# Nanobody mutations against an iron-sulfur cluster assembly accessory protein

The target was an iron-sulfur cluster assembly accessory protein.

Target sequence: MLTLTENATLVIKTITGVDGAPEGAGVRISQENPTDPSLAVTTTEAPKPGDQVLEESGARVFLEGNAANTLDDKILDAAVDEQGGVEFLLVPQAGAGPA

Starting nanobody, numbered sequentially along the chain: EVQLVESGGGVVQPGGSLRLSCAASGFTFSSYNMYWYRQAAGIERELIASIGHLGVTFYVDSVKGRFTISRDNSENTMYLQMNSLRAEDTGLYYCAKRRRRGGRGLHLYTTDDLVWGQGTLVTVSS

Predicted structure:
């Protein structure tokens, strides 16, 4: 299961908790093409059917099916950069593998 | 030029303690989340702890309660206090930060987008 750092939960709550946003809003991570390793991240008002829903301290993350498999053993961290952009960092939780 | 320089590694007995430092330069240190990774022989680098630009910490389960990450933004330095060391903690310890980004919006980065120090070796042995 994807793990969120506390930084990630704070950032997600901030960008999805603006005035007028529905209470179910969150960040959606998707890998719409399973042969493309690229992941997309966006804010959304609700999960799509079939998304895995993670909730931590009021932060919501919606994982598209392919993304959910890719992220199962990952840690998500987040920051706001100097220009006000939001940056998510995805890292392996455990890196041990066959030699 | 971004530089991250780790120090404080050494040889220590099981149950012992070490304090690692990461001296940073070439970027606005106080604006970046900072990370400690370690790498044992024959395995990939693994995240062990992080500290956000506002001081919020995260630890993986294997070090939680034994390691403490901290930062001193006035000295551009991050620290890792390692207590109750075990043989499995032996490895090369790296500090890291994400690469400078361009553009606005939401961006997703991976470990391939991190900037790394040279590493400092920690050996836990009898």
């Amino acid at each position: 299961m994807l793990t969120l750092t506390e930084n990630a939960t704070l950032v997600i709550k901030t960008i999805t908790g603006v005035d007028g946003a529905p209470e179910g809003a969150g960040v959606r991570i998707s890998q719409e093409n399973p042969t493309d390793p690229s992941l997309a991240v966006t804010t959304t008002e609700a999960p799509k059917p079939g998304d895995q829903v993670l909730e931590e301290s009021g932060a919501r993350v919606f994982l598209e099916g392919n993304a959910a498999n890719t992220l199962d053993d990952k840690i998500l961290d987040a920051a706001v950069d100097e220009q006000g952009g939001v940056e998510f960092l995805l890292v392996p939780q455990a890196g041990a593998g066959p030699a | 030029e971004v530089q991250l320089v780790e120090s404080g590694g050494g040889v220590v007995q099981p149950g012992g303690s070490l304090r690692l430092s990461c001296a940073a330069s070439g970027f606005t240190f106080s604006s970046y989340n900072m990370y400690w990774y370690r790498q044992a022989a024959g395995i990939e680098r693994e995240l062990i702890a992080s500290i956000g630009h506002l001081g919020v910490t995260f630890y993986v389960d294997s070090v939680k309660g034994r390691f403490t990450i901290s930062r001193d933004n006035s000295e551009n330095t991050m620290y890792l206090q390692m207590n109750s060391l075990r043989a499995e903690d032996t490895g090369l310890y790296y500090c890291a930060k994400r690469r400078r980004r361009g553009g606005r919006g939401l961006h997703l980065y991976t470990t391939d987008d991190l900037v790394w120090g040279q590493g400092t070796l920690v050996t836990v042995s009898s």

All structures and outcomes described here were computed, and none was measured.

## p.Leu106Ile

Leu106, in the binder's CDR3, lay against target Val41, Thr42, Val86 and Phe88. With isoleucine there, predicted affinity rose, and this mutant became the template, the design on which further mutations were made. Ile106 kept those contacts except the one with Val86, and binder Leu108 now reached target Val41. Branching closer to the backbone may have fitted this largely hydrophobic surface better.

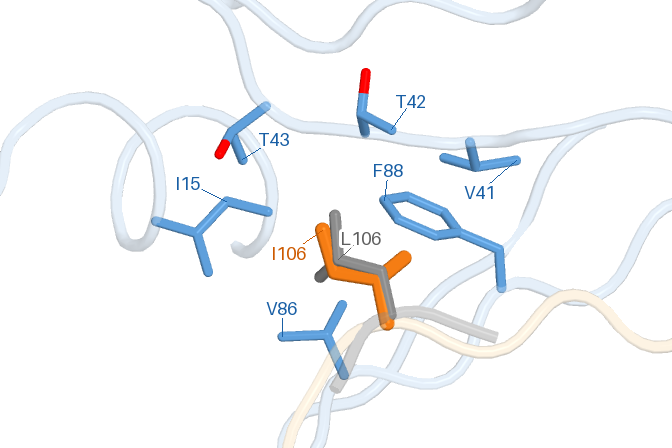
The p.Leu106Ile site, with the old side chain in gray, the new one in orange, and target residues including Val41, Thr42, Val86 and Phe88 in blue. Only one of the repeated predictions is pictured each time, with dashes for its possible hydrogen bonds; a bond that most other predictions lack is treated as absent in the text.

## p.Arg101Ile and p.His107Phe

In CDR3, Arg101 grazed target Asp81, Gln83 and Glu87, while His107 formed backbone hydrogen bonds with target Val86 and Phe88. Predicted affinity fell sharply when both were replaced, and the template was kept. No reliable bound arrangement emerged. Hydrophobic side chains may have been ill suited to the acidic surroundings, but neither mutation could be blamed individually.

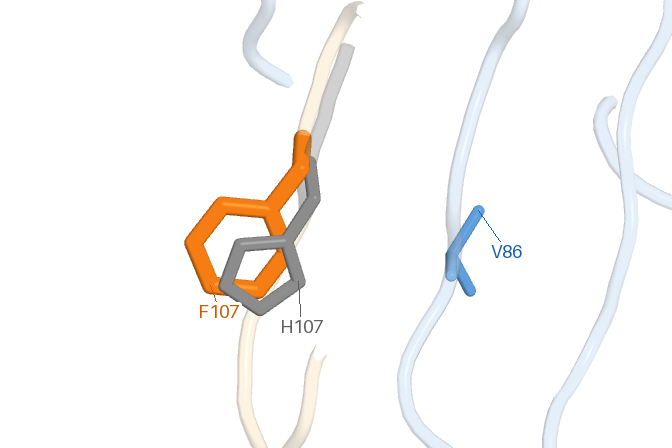
The p.His107Phe site with target Val86.

## p.Leu108Val

Leu108 of CDR3 touched target Leu39, Val41 and Phe88. Shortening it to valine left predicted affinity about the same, so the template retained leucine. Val108 contacted target Val41 and Leu90, suggesting that a smaller aliphatic residue could trade partners within this hydrophobic patch at little cost.

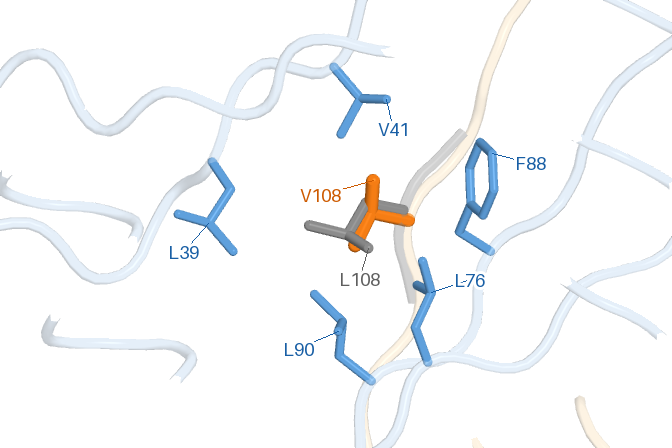
The p.Leu108Val site among target Leu39, Val41, Leu76, Phe88 and Leu90.

## p.Ile106Thr

The template's Ile106 rested on target Val41, Thr42 and Phe88. Predicted affinity was lower with threonine, and isoleucine stayed. Thr106 still met Val41 and Phe88 but lost Thr42. Threonine branches like isoleucine but is smaller and carries a hydroxyl, so nonpolar bulk probably mattered here as well as shape.

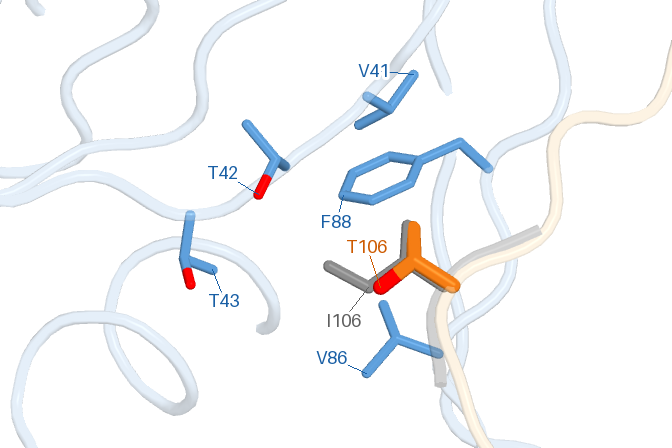
The p.Ile106Thr site with target Val41, Thr42, Thr43, Val86 and Phe88.

## p.Tyr35Leu

Tyr35, in CDR1, hydrogen-bonded to target Asp77 and lay against both that residue and target Leu89. The leucine mutant had far lower predicted affinity and was set aside. Its position on the target could not be modelled with confidence. Leucine is shorter and has no hydroxyl to offer a carboxylate, so losing the bond to Asp77, perhaps along with the ring's packing, was a likely cause.

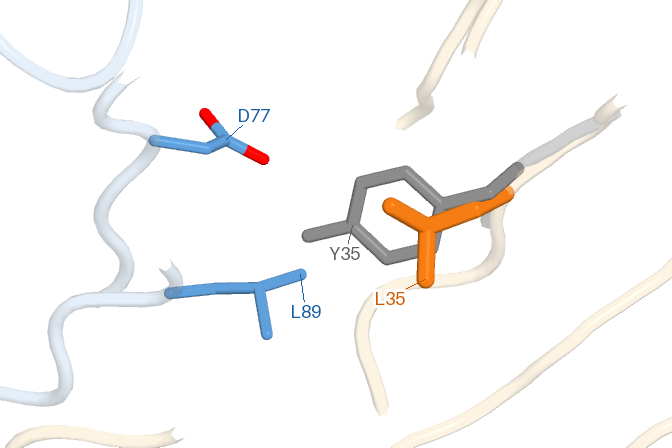
The p.Tyr35Leu site beside target Asp77 and Leu89.

## p.Phe58Thr

Phe58, in CDR2, covered Thr3 and Thr5 near the target's N terminus and Ile75 on one of its strands. Predicted affinity fell with threonine, leaving the template unchanged. Thr58 touched only Thr5. The small side chain apparently could not span the surface that the ring had covered.

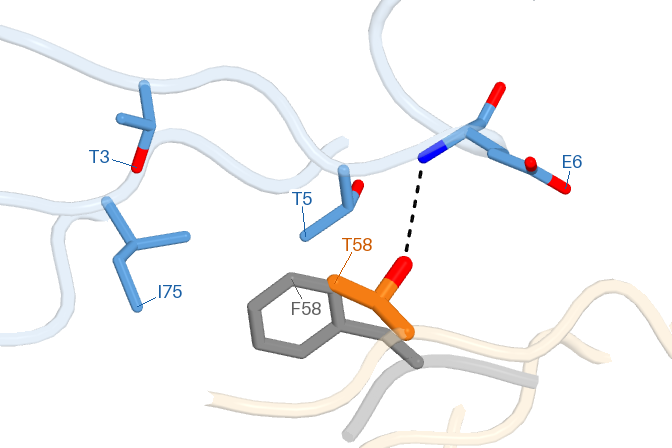
The p.Phe58Thr site with target Thr3, Thr5, Glu6 and Ile75.

## p.Arg101His

Binder Arg101 made only glancing contact with target Asp81, Gln83 and Glu87. Histidine brought no appreciable change in predicted affinity and was not adopted. His101 did settle against Glu87 and form a hydrogen bond with it. Such a bond replaces bonds to water, which may explain why it brought no net gain.

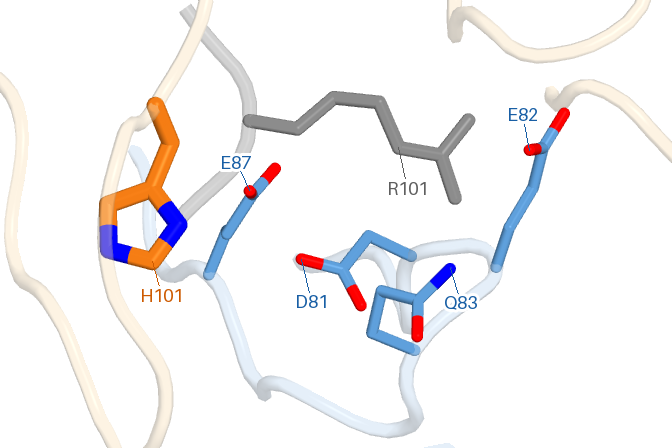
The p.Arg101His site near target Asp81, Glu82, Gln83 and Glu87.

## p.Phe58Asn

Asparagine was next placed at binder position 58, where phenylalanine bridged target Thr3, Thr5 and Ile75. Predicted affinity fell steeply, and Phe58 remained. The modelled complex was too uncertain for its contacts to be read. A small polar amide was presumably a poor partner for these residues' methyl groups, poorer even than threonine, which has a methyl of its own.

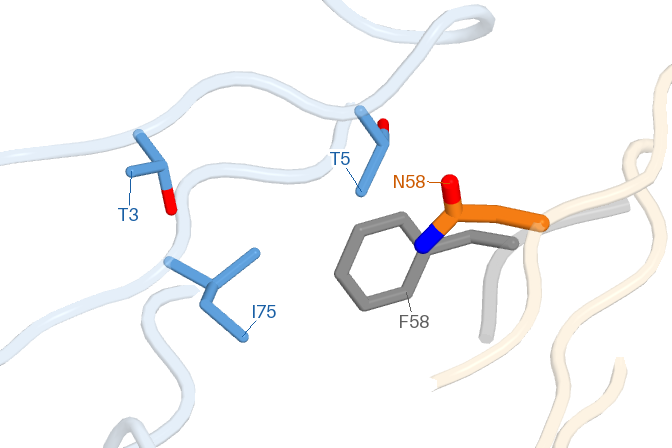
The p.Phe58Asn site with target Thr3, Thr5 and Ile75.

## p.Arg101Tyr

This mutation put tyrosine in place of CDR3 Arg101, at the fringe of target Asp81, Gln83 and Glu87. Predicted affinity was much lower, so the template kept arginine. No dependable binding geometry was found. Since the smaller histidine ring had been tolerated, tyrosine may have been too bulky and rigid for this polar corner.

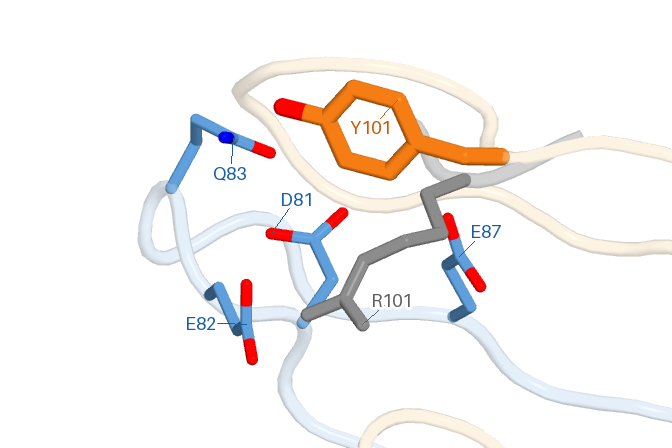
The p.Arg101Tyr site near target Asp81, Glu82, Gln83 and Glu87.

## p.Phe58Met and p.Thr110Phe

Phe58 of CDR2 sat on target Thr3, Thr5 and Ile75, whereas Thr110 of CDR3 only brushed target Leu89 and Leu90. A large fall in predicted affinity followed the double mutation, and neither change was kept. The binder could not be placed reliably. Losing the ring at 58 would fit the other results there, but added bulk at 110 could also have contributed.

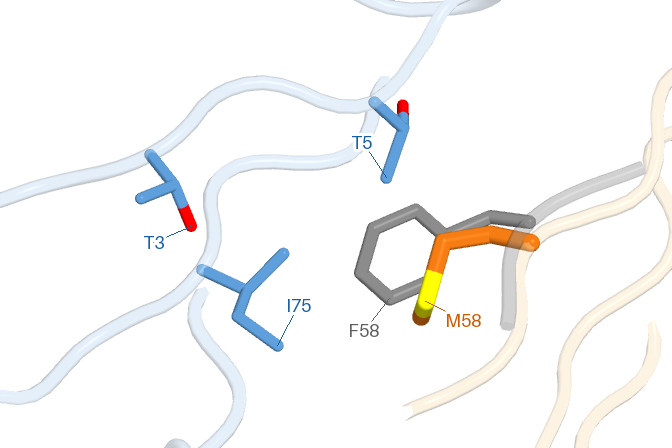
The p.Phe58Met site with target Thr3, Thr5 and Ile75.

## p.Gly52Asn

Gly52, in CDR2, lay just within reach of Asn7 on a target helix. With asparagine, predicted affinity was far lower, and glycine was retained. There was no trustworthy complex to inspect. Glycine fits tight spaces and permits unusual backbone angles, and either property might have been needed here.

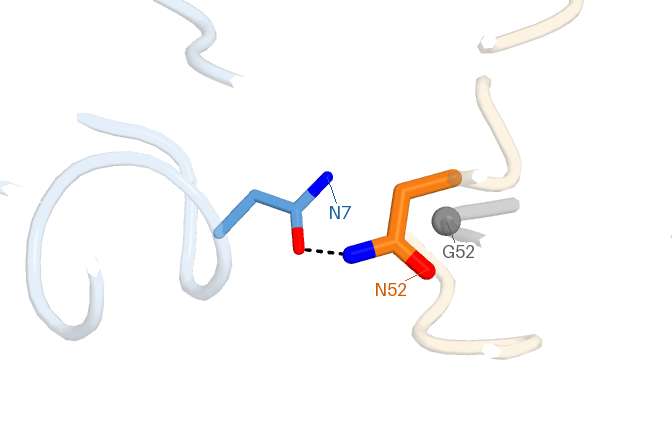
The p.Gly52Asn site beside target Asn7.

## p.Gly103Ile

Gly103 of CDR3 made marginal contact with target Gly85. Predicted affinity fell a long way with isoleucine, and the mutant was dropped. Its placement on the target was uncertain, so contacts offered no explanation. One possibility was that a branched residue restricted the loop as it led into binder residues 105 to 109, which paired with a target strand.

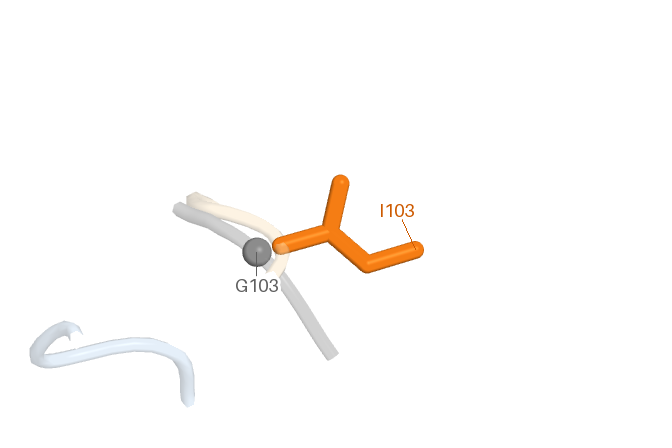
The p.Gly103Ile site, with no target residue close enough to be drawn.

## p.Arg100Ser

Arg100, also in CDR3, had no consistent contact with the target. Predicted affinity was higher with serine, and this mutant became the template. Ser100 had no regular partner either. Elsewhere, binder Arg98 lost its salt bridge to target Glu87, and binder Thr111 lost contact with target Val91. These changes did not explain the gain, which may have arisen indirectly through loop shape or charge.

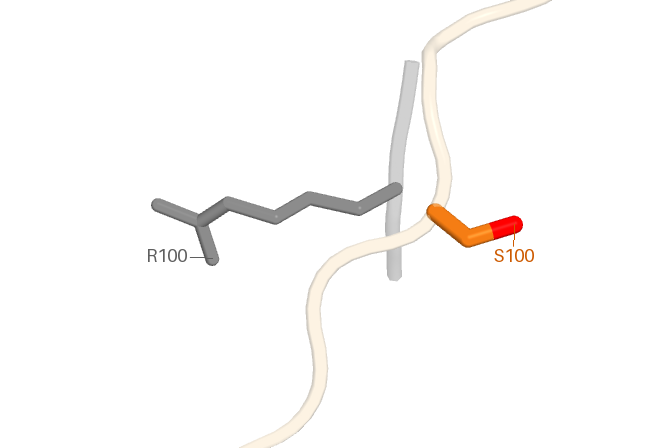
The p.Arg100Ser site, with no target residue close enough to be drawn.

## p.Arg98Val and p.His107Tyr

Arg98 and His107 of CDR3 both leaned on target Glu87, and His107 also bonded to the backbone of target Val86 and Phe88. Predicted affinity held roughly steady after both were replaced, and the template stood. Val98 touched target Leu89 instead. Tyr107 kept the backbone bonds without the Glu87 contact, and binder Tyr109 lost a hydrogen bond to Glu87. The preserved backbone pairing may have cushioned these changes, although opposing effects could also have cancelled.

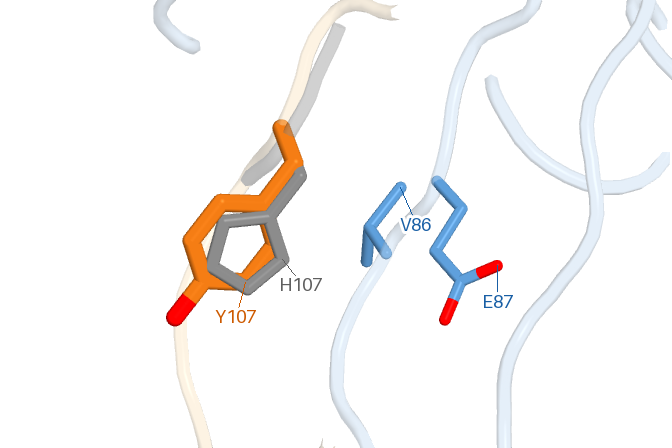
The p.His107Tyr site with target Val86 and Glu87.

## p.Arg101Ser and p.His107Tyr

Binder Arg101 skimmed target Asp81 and Glu87, while binder His107 touched Glu87 and paired with the backbone of target Val86 and Phe88. For this combination predicted affinity was lower, and it was not carried forward.

Tyr107 preserved the histidine's contacts, and Ser101 lay against target Glu87 and hydrogen-bonded to it, Asp81 and Gln83. Binder Arg98 regained its salt bridge, and binder Leu47 and Leu108 picked up target Val91 and Leu90, respectively. However, binder Ile106 lost target Thr42, and binder Tyr109 lost its bond to Glu87. Removing a positive charge near acidic residues might have cost more than the new bonds returned, but the serine was never tested alone.

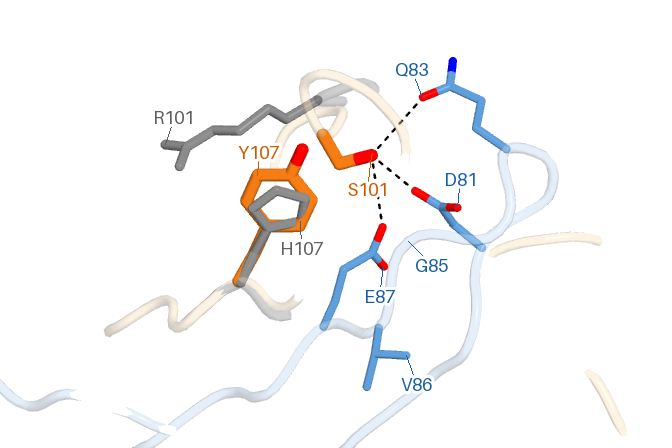
The p.Arg101Ser and p.His107Tyr sites with target Asp81, Gln83, Gly85, Val86 and Glu87.

## p.Leu108Phe

Binder Leu108 occupied the patch formed by target Leu39, Val41 and Phe88. Predicted affinity fell greatly with phenylalanine, so leucine stayed. The ring kept those partners and added target Leu76 and Leu90. Binder Leu47 and Thr111 gained contact with target Val91 and the salt bridge from binder Arg98 returned, while binder Ile106 lost target Thr42 and binder Tyr109 lost its bond to target Glu87. Given that valine had been tolerated, the ring may have been too large to sit comfortably, however much it touched.

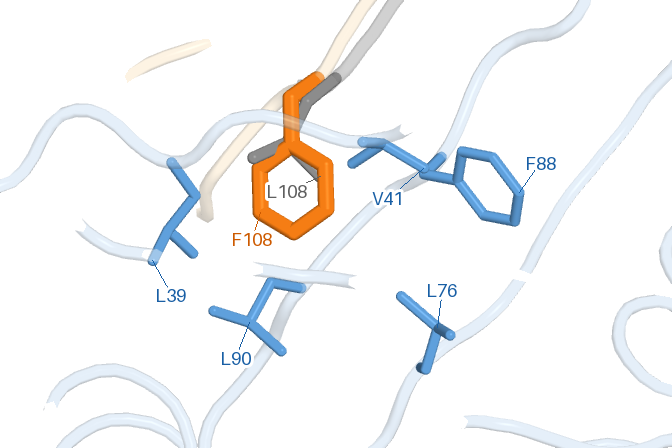
The p.Leu108Phe site among target Leu39, Val41, Leu76, Phe88 and Leu90.

## p.Val56Ala

Val56, in CDR2, met Glu6 and Asn7 on the target helix, and its backbone hydrogen-bonded to Asn7. Predicted affinity was essentially unchanged with alanine, and the template kept valine. Ala56 touched only Glu6, which suggested that this position's interactions with Asn7 contributed little.

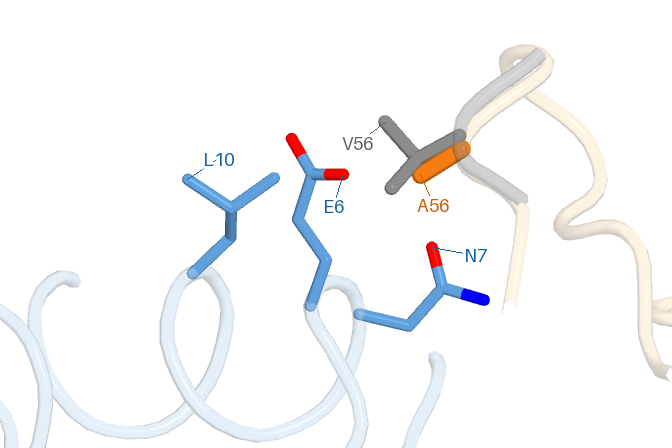
The p.Val56Ala site beside target Glu6, Asn7 and Leu10.

## p.His53Gln and p.Arg98Leu

His53 of CDR2 lightly touched target Ala79 and Val80, and Arg98 of CDR3 rested against target Glu87. Predicted affinity rose with the two mutations together, and both entered the template. Gln53 hydrogen-bonded to the backbone of Val80, while Leu98 stayed against Glu87. Binder His107 lost contact with Glu87, and binder Tyr109 lost its bond to that residue and its contact with target Leu89. A flexible amide reaching the target's backbone was a plausible source of the gain, though neither mutation was isolated.

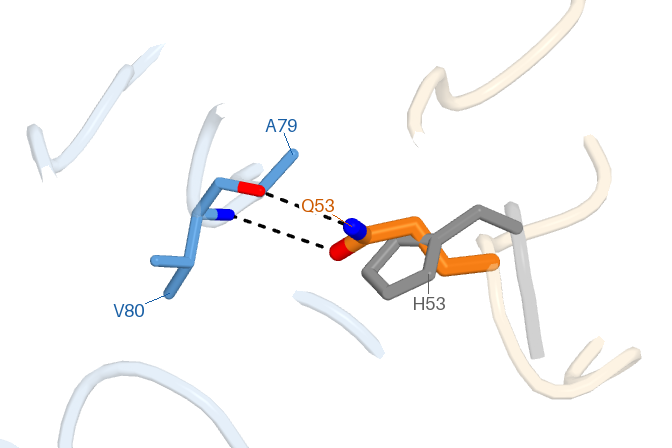
The p.His53Gln site with target Ala79 and Val80.

## The design with p.His53Gln, p.Arg98Leu, p.Arg100Ser and p.Leu106Ile

This last template was the best design overall. Its predicted affinity was far higher than that of the starting nanobody, and its interface was modelled with moderate confidence.

Final sequence: EVQLVESGGGVVQPGGSLRLSCAASGFTFSSYNMYWYRQAAGIERELIASIGQLGVTFYVDSVKGRFTISRDNSENTMYLQMNSLRAEDTGLYYCAKLRSRGGRGIHLYTTDDLVWGQGTLVTVSS

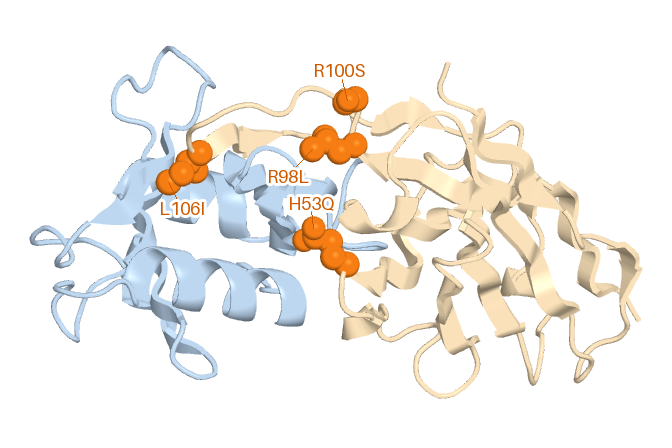
The whole final complex, with the target in pale blue, the binder in pale orange, and side chains that differ from the start as orange spheres.

## What the predictions favored

The predictions favored a CDR3 that ran alongside a target strand, with binder Gly105, His107 and Tyr109 bonding backbone to backbone with target Val86, Phe88 and Leu90. Between these binder residues, aliphatic side chains suited the patch around target Val41 and Phe88: isoleucine did best at 106, and leucine or valine served at 108.

Outside CDR3, the preferred binder had Tyr35 to bond with target Asp77, which binder Asn33 also engaged, and Phe58 to span target Thr3, Thr5 and Ile75. Binder Gln53 and Leu98 were favored as a pair, serine was preferred to arginine at 100, and position 56 tolerated alanine.

The predictions argued against leucine at binder position 35, small polar residues at 58 or 106, tyrosine at 101, phenylalanine at 108, and the larger residues tried in place of Gly52 and Gly103. Extra contacts alone did not ensure higher predicted affinity, and this target appeared to favor side chains matched in size and polarity to each patch.